Binder design against the thioesterase from Flavisolibacter tropicus: a review of the mutations

The surface that this binder covers on the target, a thioesterase from Flavisolibacter tropicus, is mostly greasy, with charge scattered around it. A long target helix offers methionines and small residues, a neighboring strand leaves its backbone open for pairing, and lysine, arginine and glutamate side chains sit among these features. The binder is a 72-residue miniprotein. All structures and outcomes here are computed, and no experiment has yet checked any of them.

Target sequence: MKHPLKFRLFLLSKLPAAYFAGLRFVKADATTCIVSVPFKWFTKNPFGSIYFACLSMAAEMTTGALAMAAIYKRPQRVSMLIVQSEAQYFKKAKSTIQFVCNEGKRIAAAVEEAILAGNSSVTVQSRGINKEGEEVASFSFTWSFKAVRKA
Starting binder sequence: GDEDLFEALFEFFEEFFLLLFFGDGVSSDISVEEFDDGSERITVRLFLDENSPAAQEYRELSLEFQDELFNS

The two are predicted to dock like this:
């Protein structure tokens, strides 16, 4: 218990799935993924890091779900990895937030490129929108894809 | 159903979140901008060396998870 940041993240790893079960897929198709984050998560977070973690996780899931959909049933296996992220926080989240990623076609094109050329990367955005339609946070994730090749 | 799929996806993306936040080979940059109207913008950037051993382990994890999820 010597490092406050490690202690706070230990608490995050102990959070029951019920807390993160409040994150829900609102929409998920080949081009668009929307994940909602309920407001109650923010009022029960005394340390701010849970707030950041919940928003970050929802944003990541919108892009990761699109990547999984693009890889599903492809003839070659494709590994996926986030190599970079950038989060910008503009406003306090005081209502349910929906994270939206509309870039499924760009992700699918990157998966196809990885299959053809062995690897690829793509940077895509997920935007967190409140009930008033205002952007409260914006995330970008750089996904790196590598196709599994025969040894 | 849907809740089982969500939980599986959550566990997988939690591993990536932990990699980006605590993984070996990750660097971070945090900056704060304050605007004339008193509002703030906080920017957090995380970078992972994709050639690091940790990155290779997480690529293998992604393949194992896909096998579990897709082949149920």

In the starting model, three parts of the binder meet the target. Helix 1 lays a row of phenylalanines against it: F6 on the target's F25, F12 on M68 and M80, F13 on E60, M61, G64 and W143. Strand 2 pairs backbone to backbone with target residues V83, S85, A87 and Y89, and binder R45 forms a salt bridge with target E86. Helix 2 crosses the target near S79 and S144 and runs on toward M68, Y72 and R77. Each step below changes one or two binder residues in the best design so far, called the reference.

The first step is F70R, near the end of helix 2. In the starting design, F70 rests on the target's M68 and Y72. The mutation is predicted to be beneficial, and R70 becomes part of the reference. The arginine side chain now hydrogen-bonds to the backbone of target residues Y72, R74 and Q76, although it also sits near the like charge of R77. The likely reason is that this stretch of target backbone offers polar partners that a phenylalanine cannot use.

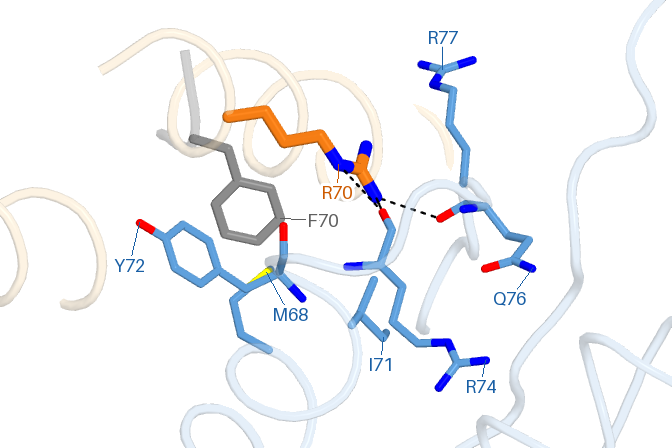
Close-up of F70R, with the old side chain in gray, the new one in orange and target residues M68, I71, Y72, R74, Q76 and R77 in blue. Only one of the repeated predictions is pictured each time, with dashes for its possible hydrogen bonds; the discussion ignores those that don't recur across predictions.

The second step is E14N+V44S. E14, on helix 1, touches the target's M57. V44, in the middle of strand 2, bonds through its backbone to target A87, and its side chain has no listed contact. The pair is predicted to be neutral, and the reference stays as it was. N14 still touches M57 and adds F20, while S44 keeps the backbone bond to A87. Since that bond does not depend on the side chain, a small polar residue at 44 probably costs little.

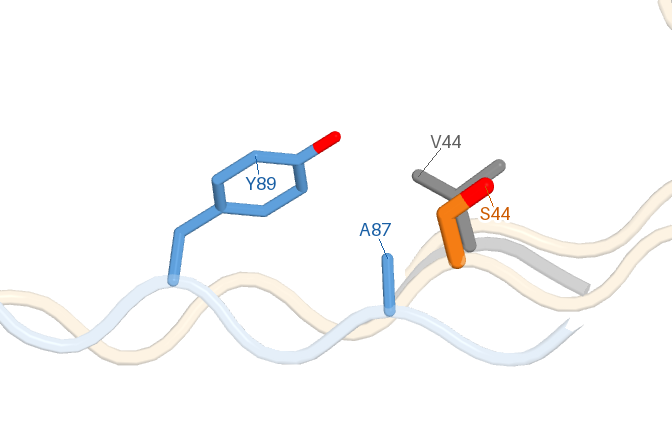
Close-up of V44S, with target residues A87 and Y89.

Next comes Y58A+Q66R, both on helix 2. Y58 packs against the target's L81. Q66 lies on M68 and I71, and its side chain hydrogen-bonds to the backbone of V78. The double mutant scores above the reference, so A58 and R66 are both carried forward. A58 keeps only marginal contact with M80 and L81. R66 covers M68, I71, Y72 and R77 and hydrogen-bonds to the backbone of R74, P75 and Q76, while R70 gives up its own bond to Q76. The longer, charged side chain probably helps by reaching more of the target's backbone, but the pair does not show how much each mutation contributes.

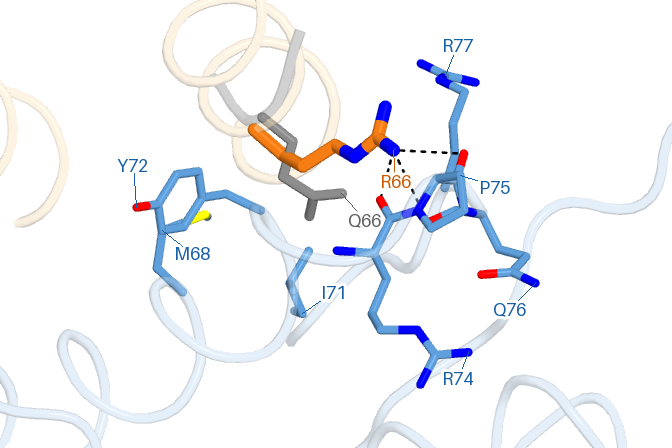
Close-up of Q66R, with target residues M68, I71, Y72, R74, P75, Q76 and R77.

F12Y+R66Y follows. F12, on helix 1, sits on the target's M68 and M80; R66 has the contacts just described. This pair is a much poorer predicted binder, and it is dropped. Y12 holds on to both methionines. Y66 still touches I71, Y72 and R77, but loses M68 and keeps only one of the three backbone bonds, the one to R74. Those lost bonds may explain much of the fall, though the hydroxyl that Y12 brings to a greasy spot cannot be ruled out.

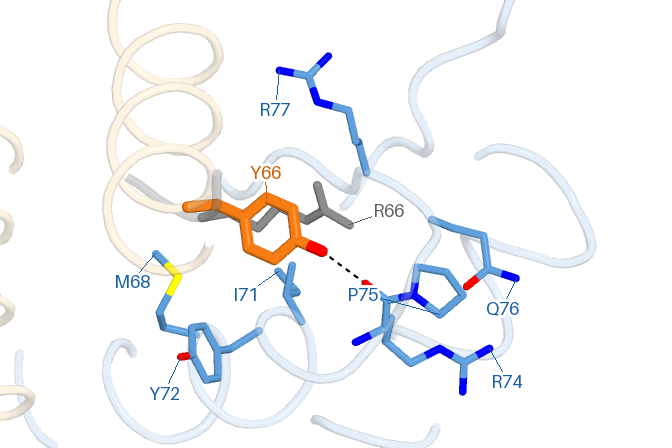
Close-up of R66Y, with target residues M68, I71, Y72, R74, P75, Q76 and R77.

In the step R59Q+L63R, both positions are again on helix 2. R59 hydrogen-bonds to the target's S79 and S144 and lies close to K146, a like charge. L63 packs on R77, V78, S79 and V148. Predicted affinity is about the same as before, and the reference is unchanged. Q59 keeps only its packing on S79 and L81. R63 touches R77 and S79, with its charge near that of R77. Elsewhere, binder E50 gains a salt bridge with target K146. Removing the positive charge at 59 may offset the lost hydrogen bonds, but the contacts do not settle it.

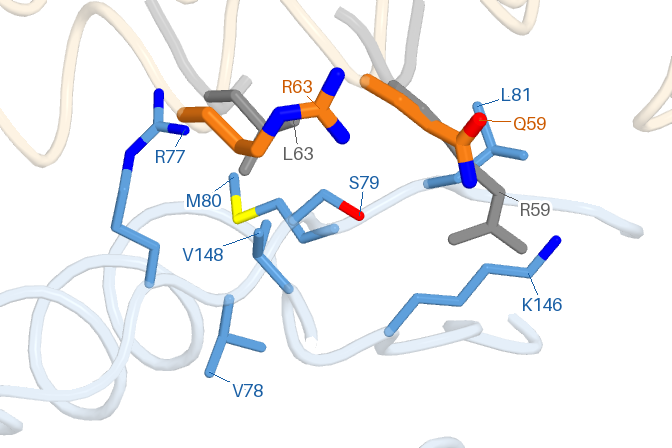
Close-up of R59Q and L63R, with target residues R77, V78, S79, M80, L81, K146 and V148.

L48G+R59E returns to position 59 and adds one at the end of strand 2. L48 packs on the target's L81 and V83 and pairs with V83 through its backbone; R59 is as before. The result is level with the reference, which stays in place. G48 keeps the backbone pairing but loses all side-chain packing. E59 forms a salt bridge with K146, as does E50, which gives up its hydrogen bond to S144. A glutamate suits the lysine's charge, and this may compensate for the packing lost at 48, but the pair leaves the two effects unresolved.

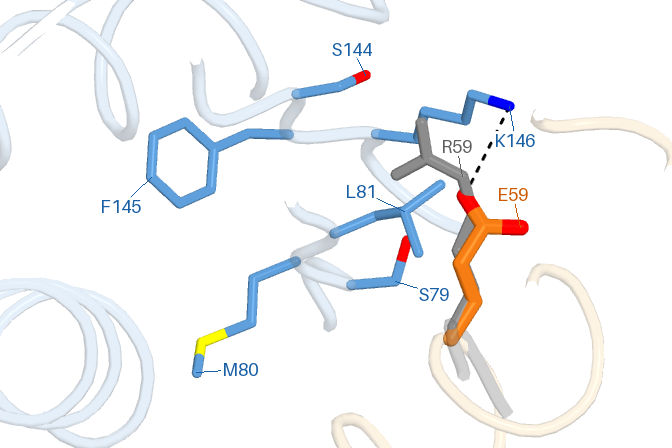
Close-up of R59E, with target residues S79, M80, L81, S144, F145 and K146.

The step L46E+L48V stays on strand 2. L46 bonds to the target's S85 through its backbone only, and L48 has the contacts given above. The double mutant is expected to be a stronger binder, and E46 and V48 both enter the reference. E46 forms a salt bridge with target R8 and keeps the backbone bond to S85. V48 packs on I82 and V83 and keeps its pairing with V83. An acid facing an arginine is a natural match, where the leucine had no side-chain contact, but the share owed to V48 is unknown.

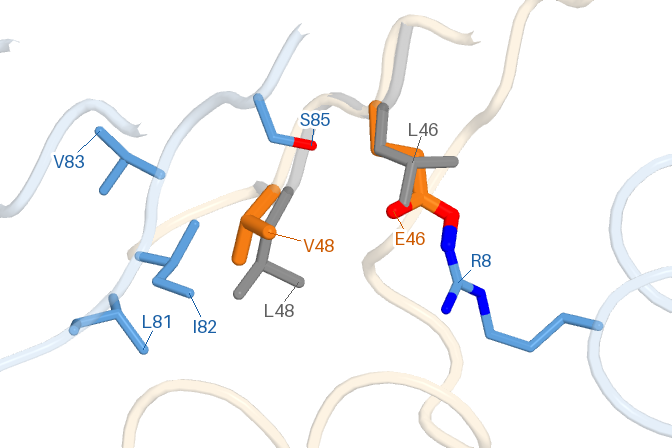
Close-up of L46E and L48V, with target residues R8, L81, I82, V83 and S85.

L9V+F10W moves to helix 1. L9 packs on the target's F25, and F10 on L23, R24, F25 and M61. The pair scores below the reference and is not kept. V9 still touches F25. W10 meets Y19, L23 and M61 but loses R24 and F25. The larger ring may fit this pocket less well, although the shortened side chain at 9 could also contribute.

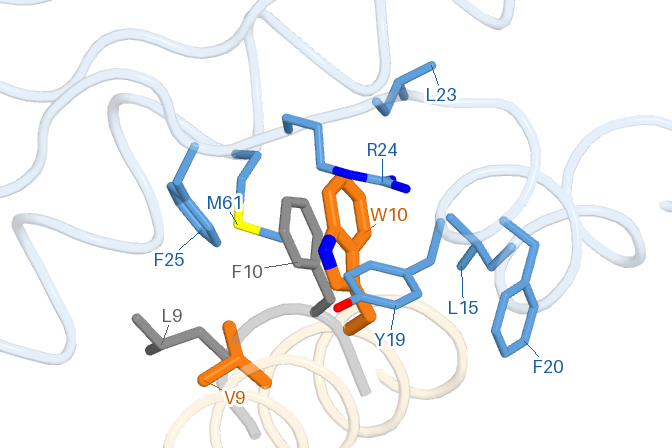
Close-up of L9V and F10W, with target residues L15, Y19, F20, L23, R24, F25 and M61.

E40S+R66V pairs the start of strand 2 with helix 2. E40 makes only marginal contact with the target's Y89 and F90. R66 packs on M68, I71 and R77 and hydrogen-bonds to the backbone of R74, P75 and Q76. This is a poorer predicted binder, and R66 and E40 remain. S40 sits much as E40 did. V66 covers M68, I71 and Y72 but loses all three backbone bonds, and R70 only partly makes up for this with bonds to the backbone of I71 and Q76. A valine side chain cannot hydrogen-bond, which is the likeliest cause.

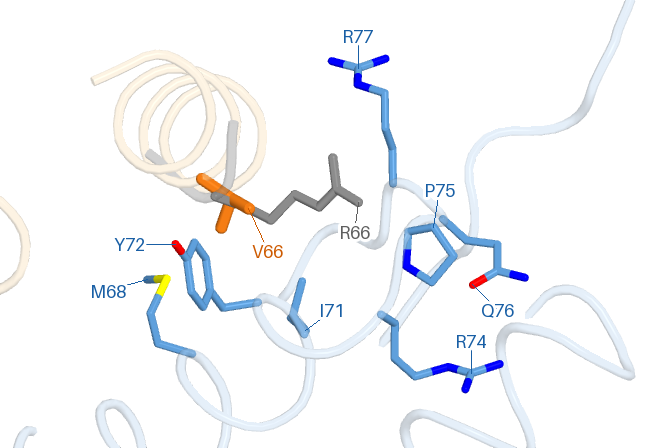
Close-up of R66V, with target residues M68, I71, Y72, R74, P75, Q76 and R77.

F13W+F17M changes two helix 1 phenylalanines. F13 packs on the target's M61, G64, A65 and M80, and F17 on M57 and E60. Predicted affinity is lower, and the pair is set aside. W13 trades A65 and M80 for E60 and W143, while M17 keeps E60 but not M57. The bulk of the tryptophan is one possible cause; this step alone cannot separate it from the change at 17.

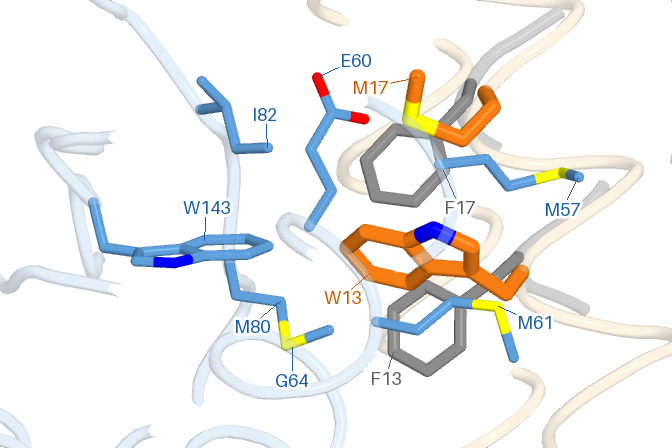
Close-up of F13W and F17M, with target residues M57, E60, M61, G64, M80, I82 and W143.

V48L+F65Y puts the starting leucine back at 48 and changes helix 2. V48 packs on the target's I82 and V83, and F65 on M68. The pair is predicted to be deleterious, so V48 and F65 stay. L48 packs on L81 and V83 with its backbone bond intact, but Y65 has only marginal contact with M68. A hydroxyl beside a methionine is a plausible cost, though the leucine may share the blame.

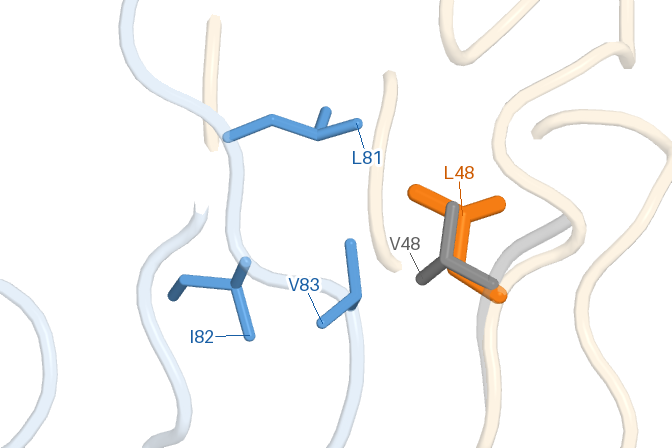
Close-up of V48L, with target residues L81, I82 and V83.

F10L+F47H takes another look at position 10. F10 packs on the target's L23, R24, F25 and M61; F47, on strand 2, packs on Q84. The change is neutral by prediction, and the reference holds. L10 loses only R24, and H47 has slight contact with V83 and Q84. A smaller greasy side chain seems to serve at 10 about as well as the phenylalanine.

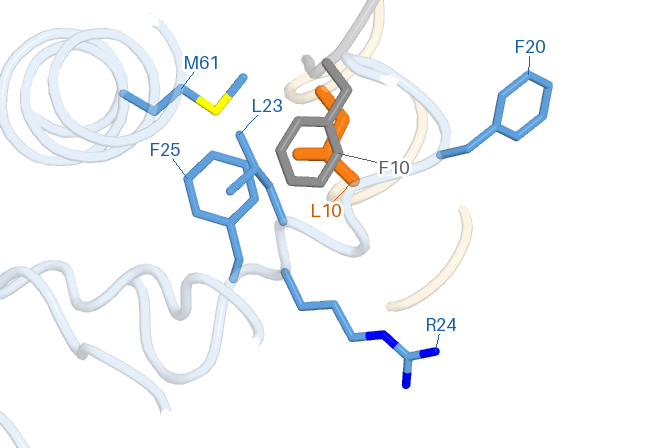
Close-up of F10L, with target residues F20, L23, R24, F25 and M61.

F17M is now tried alone. F17 rests on the target's M57 and E60. The single mutant scores level with the reference and is not adopted. M17 keeps both contacts, as one greasy side chain replaces another. This also sheds light on F13W+F17M: since M17 by itself costs nothing noticeable, W13 becomes the likelier source of that loss.

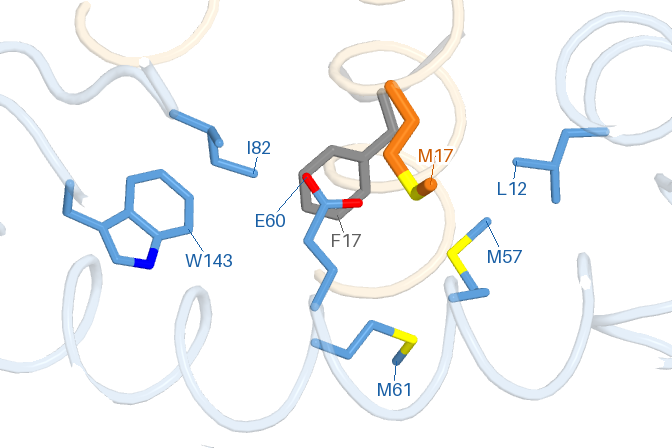
Close-up of F17M, with target residues L12, M57, E60, M61, I82 and W143.

E14S+F22R changes two more helix 1 positions. E14 touches the target's A17, and F22 touches L9. Predicted binding is essentially unchanged, and neither mutation is kept. S14 shifts to L15, R22 finds no lasting partner on the target, and F12 loses M80. Both original side chains have a single contact each, so there was probably little to lose.

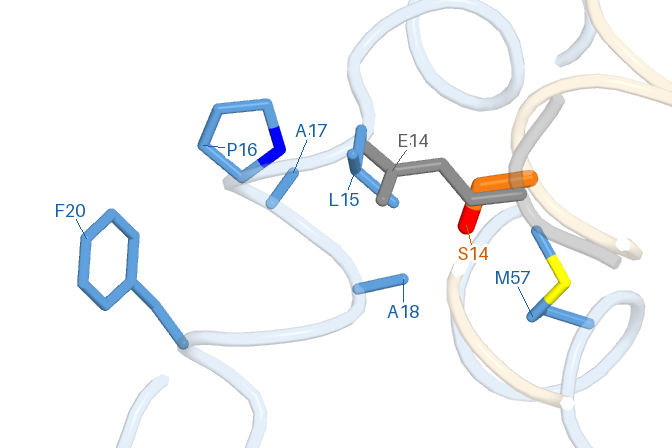
Close-up of E14S, with target residues L15, P16, A17, A18, F20 and M57.

V48Y+S62M pairs strand 2 with helix 2. V48 packs on the target's I82 and V83, and the side chain of S62 hydrogen-bonds to the backbone of M80. The pair is expected to be a weaker binder, and the reference is retained. Y48 keeps its packing and its backbone bond. M62 packs on M68, S79 and M80, but a methionine cannot replace the serine's hydrogen bond, which may be the reason. The bulk of Y48 remains a second candidate.

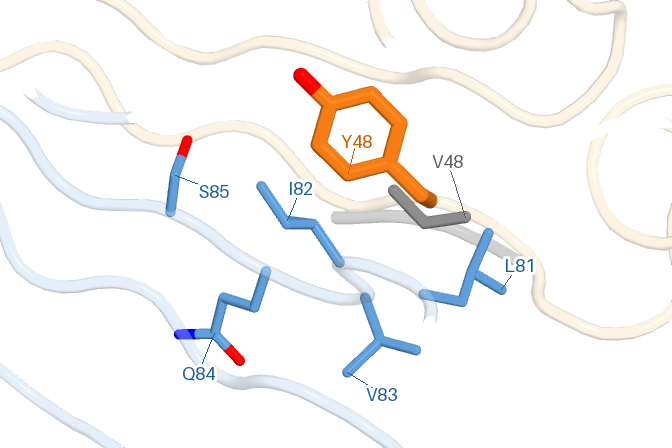
Close-up of V48Y, with target residues L81, I82, V83, Q84 and S85.

L20D+I42L joins the far part of helix 1 to the start of the strand pairing. L20 packs on the target's L81; I42 packs on F52 and Y89 and bonds to Y89 through its backbone. The outcome is a tie with the reference, which does not change. D20 loses L81 and sits near the like charge of E60, while L42 keeps every contact of the isoleucine. Leucine and isoleucine are close in size and greasiness, so tolerance at 42 is unsurprising; the contacts do not explain why D20 costs so little.

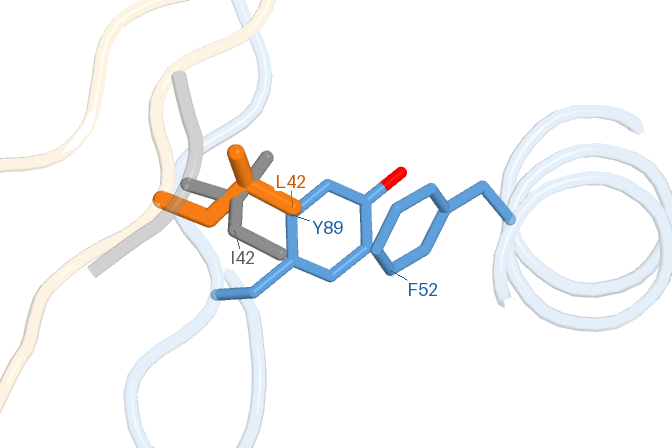
Close-up of I42L, with target residues F52 and Y89.

The best design overall is therefore the reference set by L46E+L48V. It carries F70R, Y58A, Q66R, L46E and L48V, and it is predicted to be a far better binder than the starting design.

Final binder sequence: GDEDLFEALFEFFEEFFLLLFFGDGVSSDISVEEFDDGSERITVREFVDENSPAAQEARELSLEFRDELRNS

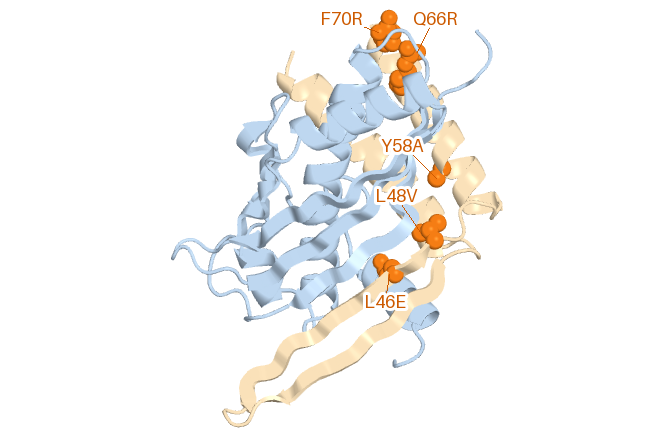
The whole final complex, with the target in pale blue, the binder in pale orange and the side chains that differ from the start as orange spheres.

What the predictions favor is a greasy core with polar side chains placed where the target offers a partner. The clearest case is the end of helix 2. Arginine at 70 helps on its own, and arginine at 66 arrives in a winning pair, while tyrosine and valine at 66 both appear in losing ones. Long, positively charged side chains that reach the target's backbone from Y72 to Q76 look right here, even with R77 nearby.

On strand 2, backbone pairing with V83, S85, A87 and Y89 persists through every mutation, and side chains at 42 and 44 can vary. Position 46 suits an acid facing R8. Position 48 favors valine: leucine and tyrosine both occur in losing pairs, though neither was tested alone. At 59, arginine, glutamine and glutamate all seem workable near K146, with the caveat that the last two were tested only in pairs.

Helix 1 needs greasy side chains at 10, 13 and 17, but not always phenylalanine. Leucine at 10 and methionine at 17 are tolerated, whereas tryptophan at 10 or 13 is best avoided. Positions 14, 20 and 22 look permissive. It also seems wise to keep serine at 62 and phenylalanine at 12 and 65, though the evidence for all three comes from paired mutations.